Side-chain changes in a minibinder against a cytosine methyltransferase

The surface covered by the binder on this target, a cytosine methyltransferase from Prevotellaceae, was largely helical, with a patch of nonpolar side chains bordered by polar and charged ones. The binder, a 68-residue miniprotein, met it mainly through its third and fourth helices. All structures and binding outcomes described here were computed, and none was measured.

Target sequence: MKKGDTAYGFQDASPCLYPILKAFAKENRRHLTPCESLLWNYLRRTRSCGYHFRRQHIIGDYIVDFACVEKKLVIEIAGAYHAEPRQAADDSLRSEWLEQRGYEVIRFSNKQVLQEIENVLREIDNRIKNK

Starting binder sequence: PSAFERAKERVKEHAKGPSEELFQEIVRLLWQITPEEIIEIFLLFLKERVSRRLKRRFFYEVVRVYKQ

Predicted structure:
């Protein structure tokens, strides 16, 4: 077993939390927001990205909007939820946890995805190519 | 009634009329029940007609209880 595997992967999830994570991820995949659906249509089909993206993916004890696991890139649509102060703090702790395990977290607003999708895709491509 | 039964009642009540007071009461009750019972409460909460934002907020509270 590689030393880093438990620090980077699903092996860090608490066993008693897995049923909750699985149920919630499934619920989220059934009810993507319009913005998430738009971005997913590009991410699921593009060979120009060259990588396999997953949606509503479990990492540790968290569920992220999109992930390319082999490149350790997480993509979040920040405007999918109105950030209350407590939820914003929780989101920051989640990002720090992911980053400590080698993931890069990038965020786009709903507006960016809906109105600037070409720029969003270009930034994603640039981040993946430089990993 | 047990904390578990009270939590179930509060989730059903919250689904009929969401309020911050009910949400916080449900969260408080999570600290008084077993891990298996927490799973059941969360699954009940997911079935309710509440926003995904609120479901995600509750999810974070559940995770917080488990990591204590």
């Amino acid at each position: 077993m590689k030393k880093g595997d438990t620090a980077y992967g699903f092996q860090d999830a608490s066993p008693c939390l897995y049923p909750i994570l699985k149920a919630f991820a499934k619920e989220n995949r059934r009810h993507l927001t319009p913005c998430e659906s738009l971005l997913w249509n590009y991410l699921r089909r593009t060979r120009s990205c060259g990588y396999h993206f997953r949606r509503q993916h479990i990492i540790g004890d968290y569920i992220v909007d999109f992930a390319c696991v082999e490149k350790k890139l997480v993509i979040e649509i920040a405007g999918a939820y109105h950030a209350e102060p407590r939820q914003a703090a929780d989101d920051s702790l989640r990002s720090e946890w992911l980053e400590q395990r080698g993931y890069e977290v990038i965020r786009f607003s709903n507006k960016q995805v809906l109105q600037e999708i070409e720029n969003v895709l270009r930034e994603i491509d640039n981040r993946i190519k430089n990993k | 009634p047990s904390a578990f039964e009270r939590a179930k009642e509060r989730v059903k009540e919250h689904a009929k009329g969401p309020s911050e007071e009910l949400f916080q009461e449900i969260v408080r009750l999570l600290w008084q029940i077993t891990p298996e019972e927490i799973i059941e409460i969360f699954l009940l909460f997911l079935k309710e007609r509440v926003s995904r934002r609120l479901k995600r907020r509750f999810f974070y509270e559940v995770v917080r209880v488990y990591k204590q």

The target's nonpolar patch comprised L17, P19, I20, L21, A23 and F24, with I63 on an adjacent strand. Around it lay E27, N28, E36 and D61, and a helical region bearing Y81, R86, D90, D91 and R94. Each trial made one change to the baseline, the best design up to that point.

1. The change was F59R, and predicted affinity for the target fell sharply. In the starting design, F59 on binder helix 4 rested against target I20, L21 and F24. With arginine there, the binder could not be placed on the target with confidence. The likely cause was the cost of burying a charged group among nonpolar side chains, together with the loss of the aromatic ring.

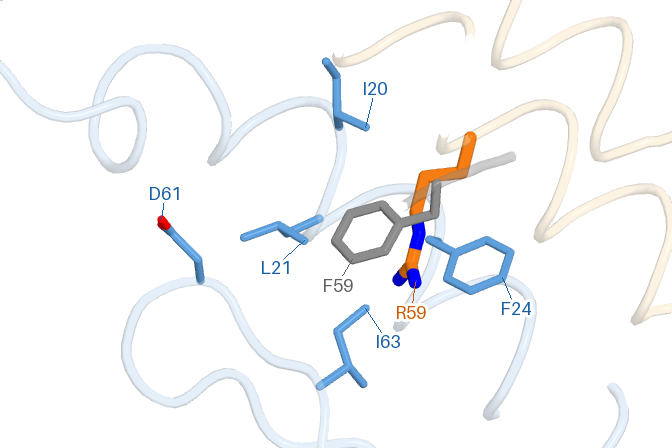
F59R, with the old side chain in gray, the new one in orange, and target I20, L21, F24, D61 and I63 in blue. Throughout, dashed lines are the polar contacts of just the one model drawn; only those that persist from model to model count as bonds in the text.

2. Relative to the baseline, V62E made the design a far poorer predicted binder. V62, on binder helix 4, had only grazed target I20, yet the glutamate variant had no reliable binding geometry. Light contact did not mean freedom to vary: a carboxylate may have been hard to accommodate beside the nonpolar patch, or may have disturbed the binder's own packing.

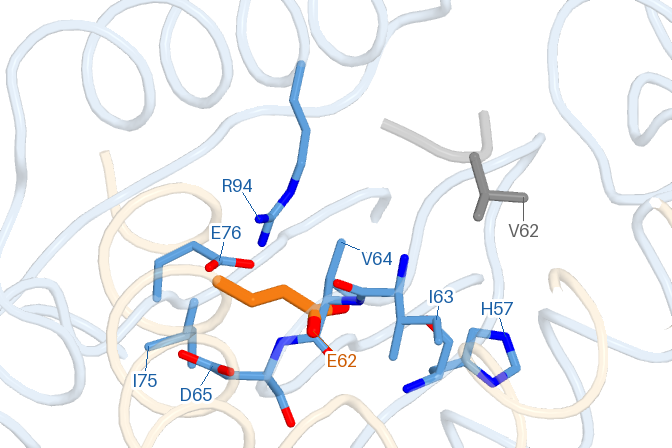
V62E, superimposed on the earlier design's pose, with target residues including H57, I63, D65 and R94.

3. With F42Y, the binder was expected to bind less well. F42 on binder helix 3 lay against target I20 and F24, as did the tyrosine. Elsewhere, binder K55 came away from target F24, and binder Y60 lost its packing with target D90 and its hydrogen bond to D91. The added hydroxyl probably suited this nonpolar setting poorly, since a buried hydroxyl needs a partner to replace the water it gives up.

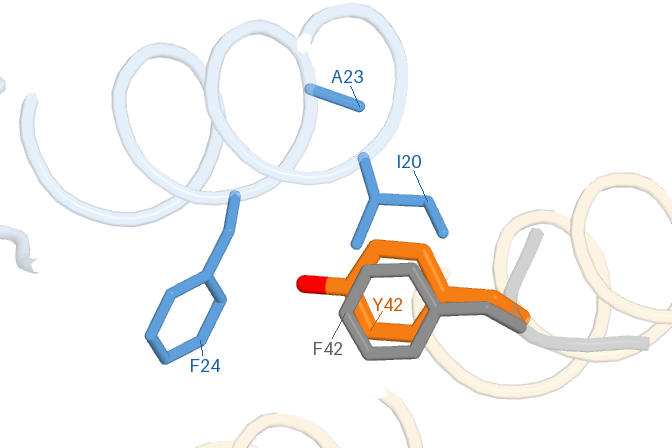
F42Y beside target I20, A23 and F24.

4. Compared with the baseline, V62Y weakened the modelled interaction. Where the valine had brushed target I20, the tyrosine leaned on L17, and the binder shifted. Binder F59 exchanged target I20 for L17, binder Y66 left target C16 and L17, and binder R57 approached the similarly charged target R86. The ring appeared too bulky for the position, gaining its own contact at its neighbours' expense.

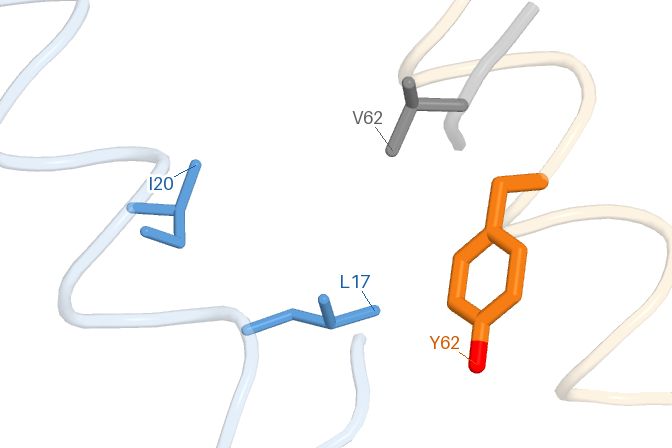
V62Y with target L17 and I20.

5. The K67Y variant showed poorer predicted binding. K67, near the end of binder helix 4, had formed a salt bridge with target D61. Tyrosine hydrogen-bonded to that aspartate and touched target S14 and L17, while binder Y60 lost its hold on target D90 and D91. The added packing apparently did not make up for the lost charge pair and the accompanying rearrangement.

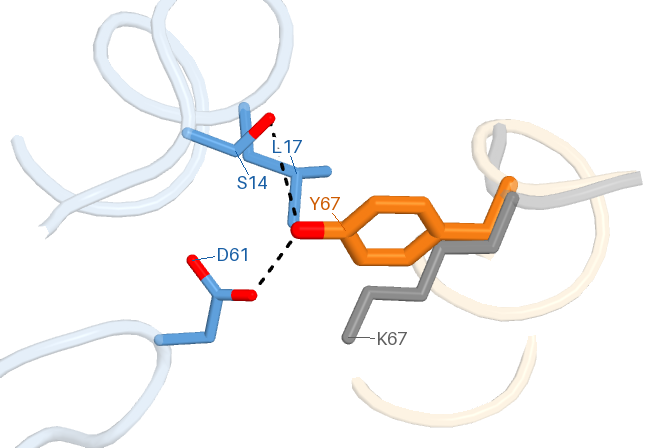
K67Y with target S14, L17 and D61, the old binder superimposed on the new pose.

6. The effect of R57N was to leave the predicted interaction about as it was. R57 on binder helix 4 had made only glancing contact with target E84, a loop residue, and the asparagine found no lasting partner. The arginine seemed to have contributed little, as is common for loose charge pairs exposed to water. The starting design remained the baseline.

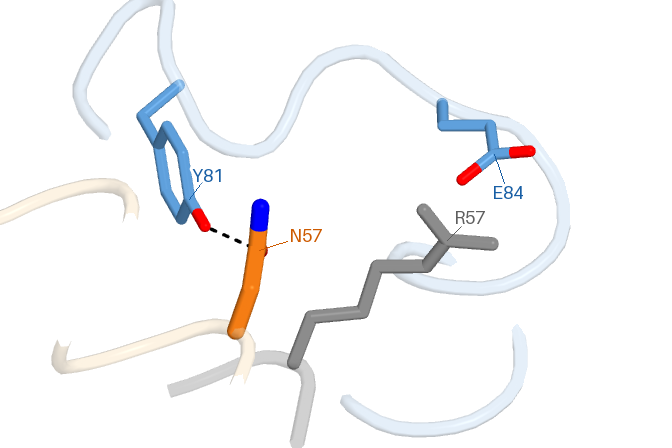
R57N with target Y81 and E84.

7. The change was F59G, and computed affinity dropped steeply. Glycine removed the side chain that had covered target I20, L21 and F24, and no dependable model of the complex emerged. Unlike arginine, it introduced no charge, which suggested that the ring's packing mattered in itself, although glycine's flexibility could also have destabilized binder helix 4.

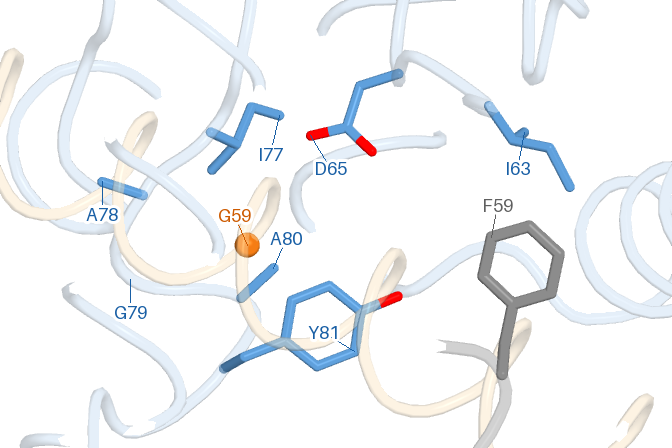
F59G, superimposed on the earlier design's pose, with target residues including I63, D65, I77 and Y81.

8. Relative to the baseline, R56P produced a much poorer predicted binder. R56 on binder helix 4 had lain against target F24, with its charge close to that of target R94. The proline variant could not be positioned reliably. Proline lacks the amide hydrogen needed for helical hydrogen bonding, so it probably distorted the helix that supplied most of the interface.

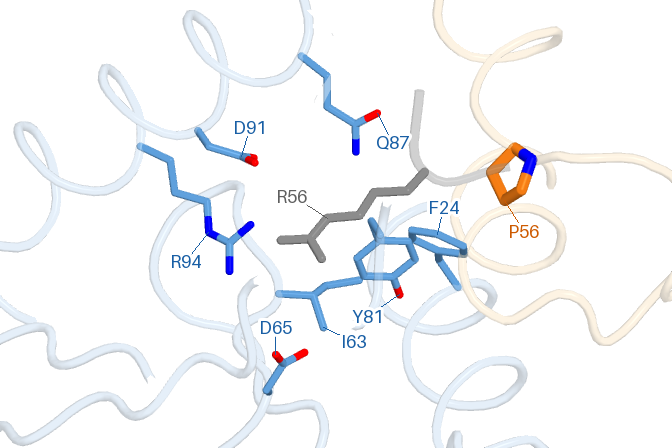
R56P, superimposed on the earlier design's pose, with target residues including F24, Y81, D91 and R94.

9. With R56T, the binder was expected to bind better. Threonine only skimmed target F24, but it removed the positive charge beside target R94. Binder F59 also reached target I63, while binder Y60 gave up its hydrogen bond to target D91. Relief of repulsion and closer seating of F59, without the backbone disruption expected of proline, plausibly explained the gain. R56T was carried into the baseline.

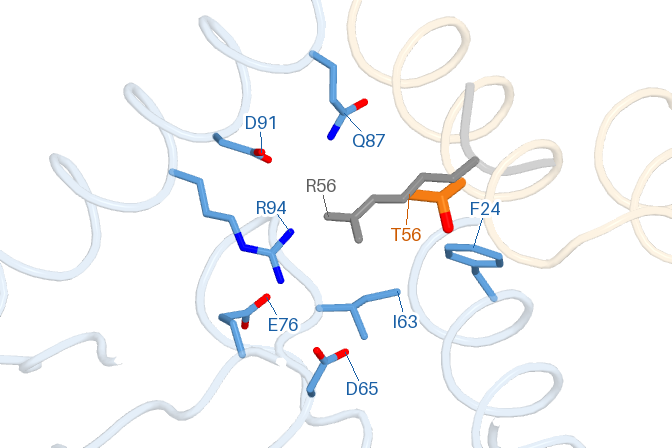
R56T among target residues including F24, I63, D91 and R94.

10. Against the new baseline, F59I made the modelled interaction far weaker. Isoleucine kept contact with target L21 and F24 but not with I20 or I63. The binder moved: its I39 left target P19, and its R52 lost hydrogen bonds to target N28 and the H31 backbone while gaining a salt bridge with D65. Nonpolar character alone seemed insufficient here without the reach and flat face of phenylalanine.

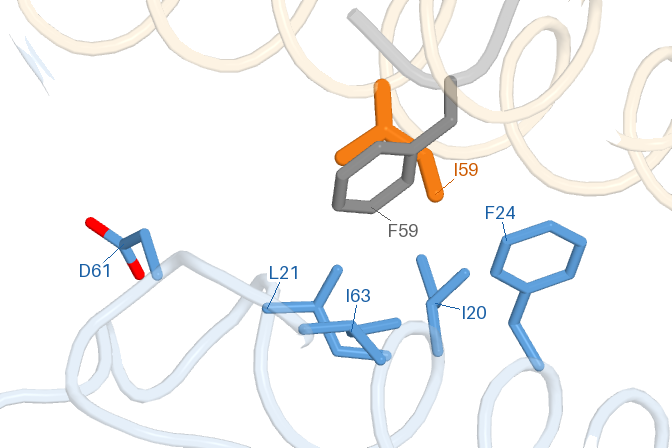
F59I with target I20, L21, F24, D61 and I63.

11. The L46A variant showed much poorer predicted binding. L46 on binder helix 3 had spanned target A23, F24 and E27, whereas alanine scarcely reached E27. The salt bridge from binder K55 to target E27 also disappeared, as did the contacts of binder F59 with target I63 and binder K67 with target D61. Leucine's bulk probably both covered the patch and steadied the surrounding interface.

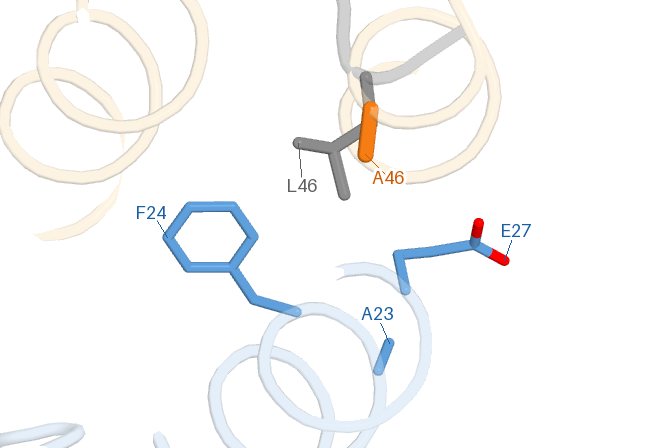
L46A beside target A23, F24 and E27.

12. The effect of R64K was to leave predicted binding essentially unaltered. R64 on binder helix 4 had formed a salt bridge with target D90 while lying against the like-charged target R86. Lysine held no consistent contact, the binder shifted, and binder E61 lost its salt bridge with R86. Lost attraction and relieved repulsion may have roughly cancelled. The change was not kept.

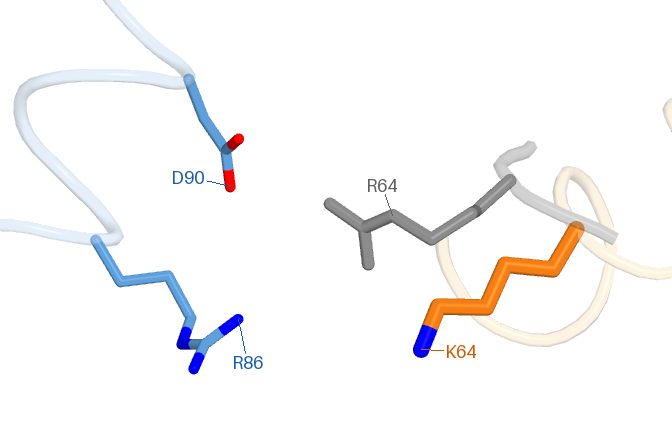
R64K with target R86 and D90.

13. The change was V62F, and predicted affinity worsened greatly. In this baseline, binder V62 sat against target I20, and phenylalanine did likewise. However, binder I39 moved from target P19 to C16, and binder F59 lost target I63. As with tyrosine, a large ring here seemed to unsettle neighbouring packing, though the contacts did not account for the size of the loss.

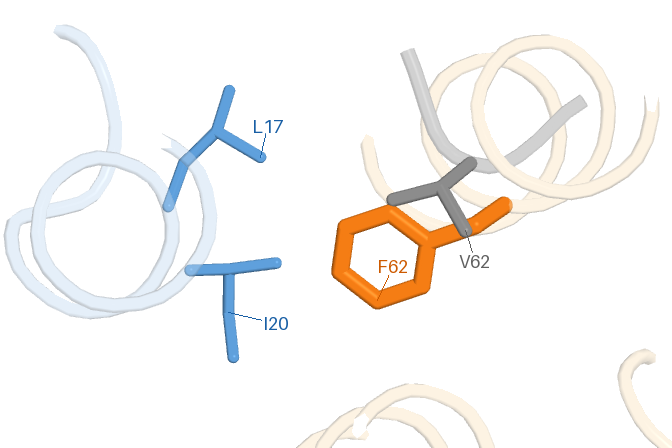
V62F with target L17 and I20.

14. Relative to the baseline, I39E made the design a better predicted binder. I39 on binder helix 3 had touched target P19 and I20; glutamate retained the I20 contact and formed no new salt bridge or hydrogen bond. The contacts did not explain the gain. One possibility was that this edge position let the side chain's methylene groups pack while its carboxylate stayed in water. I39E joined R56T in the baseline.

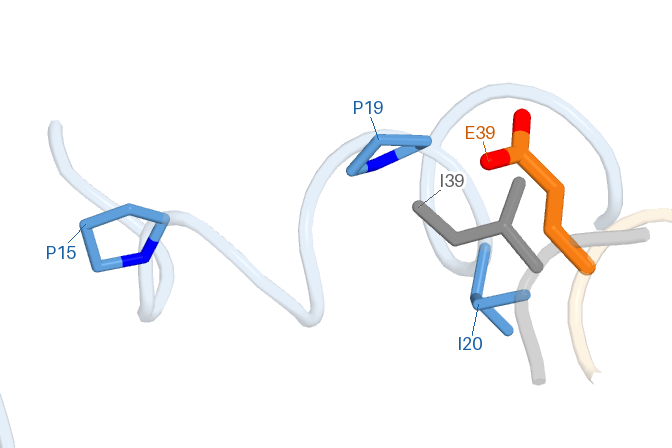
I39E beside target P15, P19 and I20.

15. With Y60N, the binder was expected to bind about equally well. Y60 on binder helix 4 had rested on target Y81 and Q87 and hydrogen-bonded to R94. Asparagine merely brushed target Q87 and D90, while binder R52 gained a hydrogen bond to the backbone of target N28. Either the tyrosine's contacts were worth little or the new bond offset their loss. The baseline kept Y60.

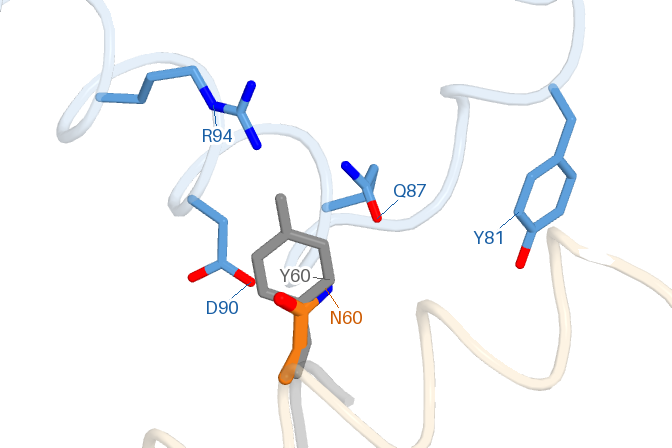
Y60N with target Y81, Q87, D90 and R94.

16. Compared with the baseline, K55Y made the modelled interaction neither clearly stronger nor weaker. K55 on binder helix 4 had formed a salt bridge with target E27. Tyrosine lay against target F24, E27 and H31 and hydrogen-bonded to N28 and the E27 backbone. Among other adjustments, binder L46 lost target F24, binder R52 its hydrogen bond to target N28, and binder F59 its contact with target I63. The ring seemed largely to take over partners from its neighbours, and it was not adopted.

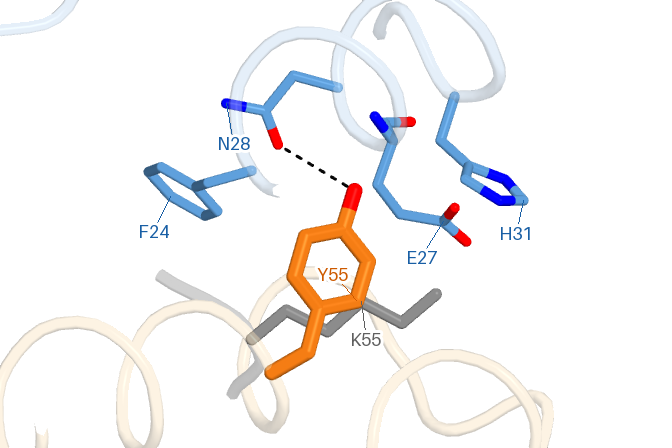
K55Y with target F24, E27, N28 and H31.

17. The R64E variant showed roughly unchanged predicted binding. Binder R64 lay against target R86 in this baseline, so charge reversal might have offered a salt bridge, but the glutamate found no stable partner. Binder Y60, V63 and K67 also lost contacts with target R94, L17 and D61, respectively. These losses may have offset any relief of repulsion, and the baseline stood.

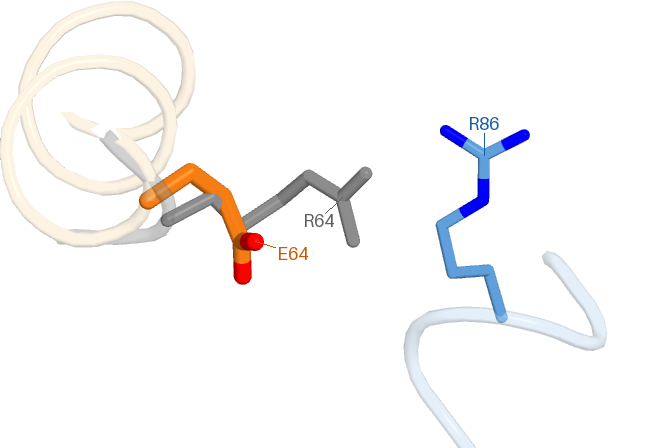
R64E with target R86.

18. The effect of R64L was to leave the computed interaction much the same. Leucine removed the like charge beside target R86 but also gave up the packing against it, while binder T56 picked up a contact with target Y81. Taken with the glutamate result, this suggested that removing the positive charge was not enough by itself. The change was not retained.

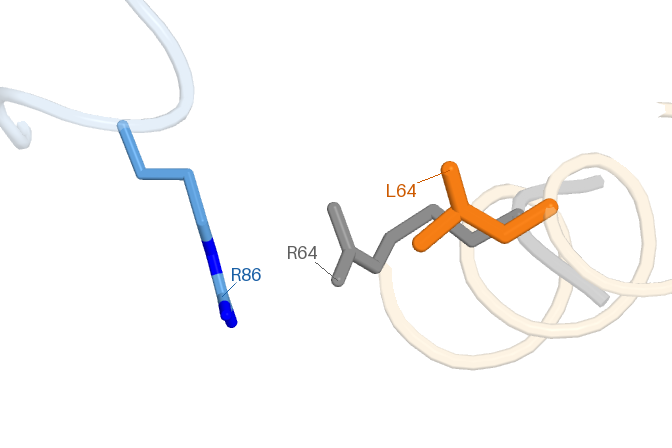
R64L with target R86.

19. The change was R64F, and predicted affinity improved. Phenylalanine lay against target R86 as arginine had, but without the like charge. Binder E61 also gained packing with R86, and binder Y60 with target D90. Lysine, glutamate and leucine had all failed to stay in contact, so the benefit plausibly came from the aromatic face, which can associate favourably with an arginine through a cation–π interaction. R64F was kept.

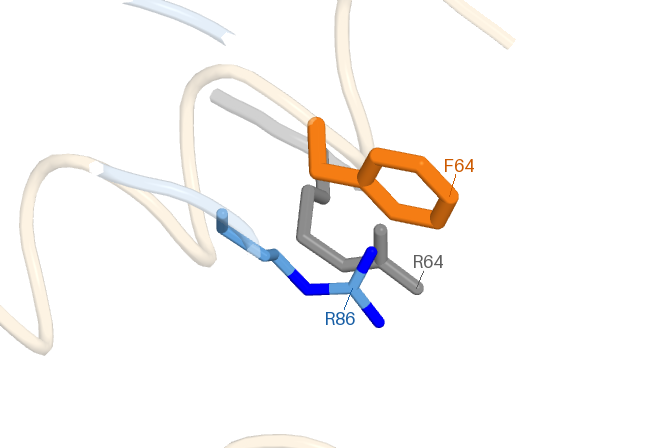
R64F with target R86.

The best design overall combined I39E, R56T and R64F. It was predicted to bind far better than the starting design, and its interface was modelled with confidence.

Final binder sequence: PSAFERAKERVKEHAKGPSEELFQEIVRLLWQITPEEIEEIFLLFLKERVSRRLKTRFFYEVVFVYKQ

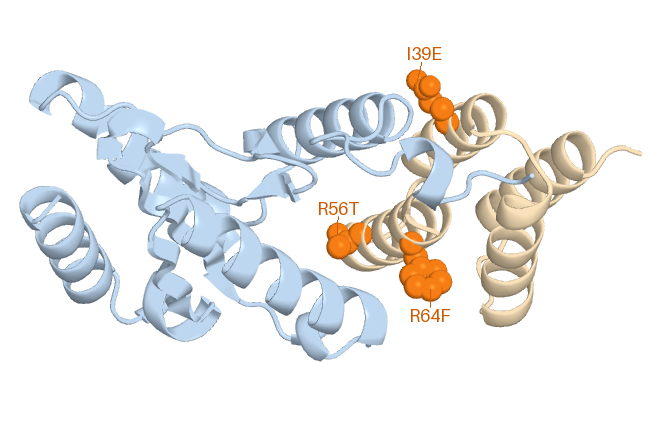
The whole final complex, with the target in pale blue, the binder in pale orange, and the side chains changed by I39E, R56T and R64F as orange spheres.

The predictions favoured, above all, well-fitted nonpolar coverage of the target patch around I20 and F24. Binder position 59 needed phenylalanine among the residues tried, position 46 needed the bulk of leucine, and position 42 did better with phenylalanine than with tyrosine. Position 62 was best served by the compact valine. Around this centre, binder Y66 covered target C16, L17 and I20, and binder R52 and K55 paired with target E36 and E27, respectively, though Y66 and R52 were never varied. Lysine was preferred to tyrosine at binder position 67, near target D61.

At the margins, the predictions favoured a small neutral threonine at binder position 56 near target R94, an aromatic ring at 64 against target R86, and glutamate at 39, the last for unclear reasons. Binder positions 55, 57 and 60 each tolerated the replacement tried. The features to avoid were charge at 59 or 62, smaller side chains at 46 or 59, large rings at 62, proline within helix 4, and arginines crowding the target's own. Additional contacts brought no predicted benefit when they came at the expense of the central nonpolar packing.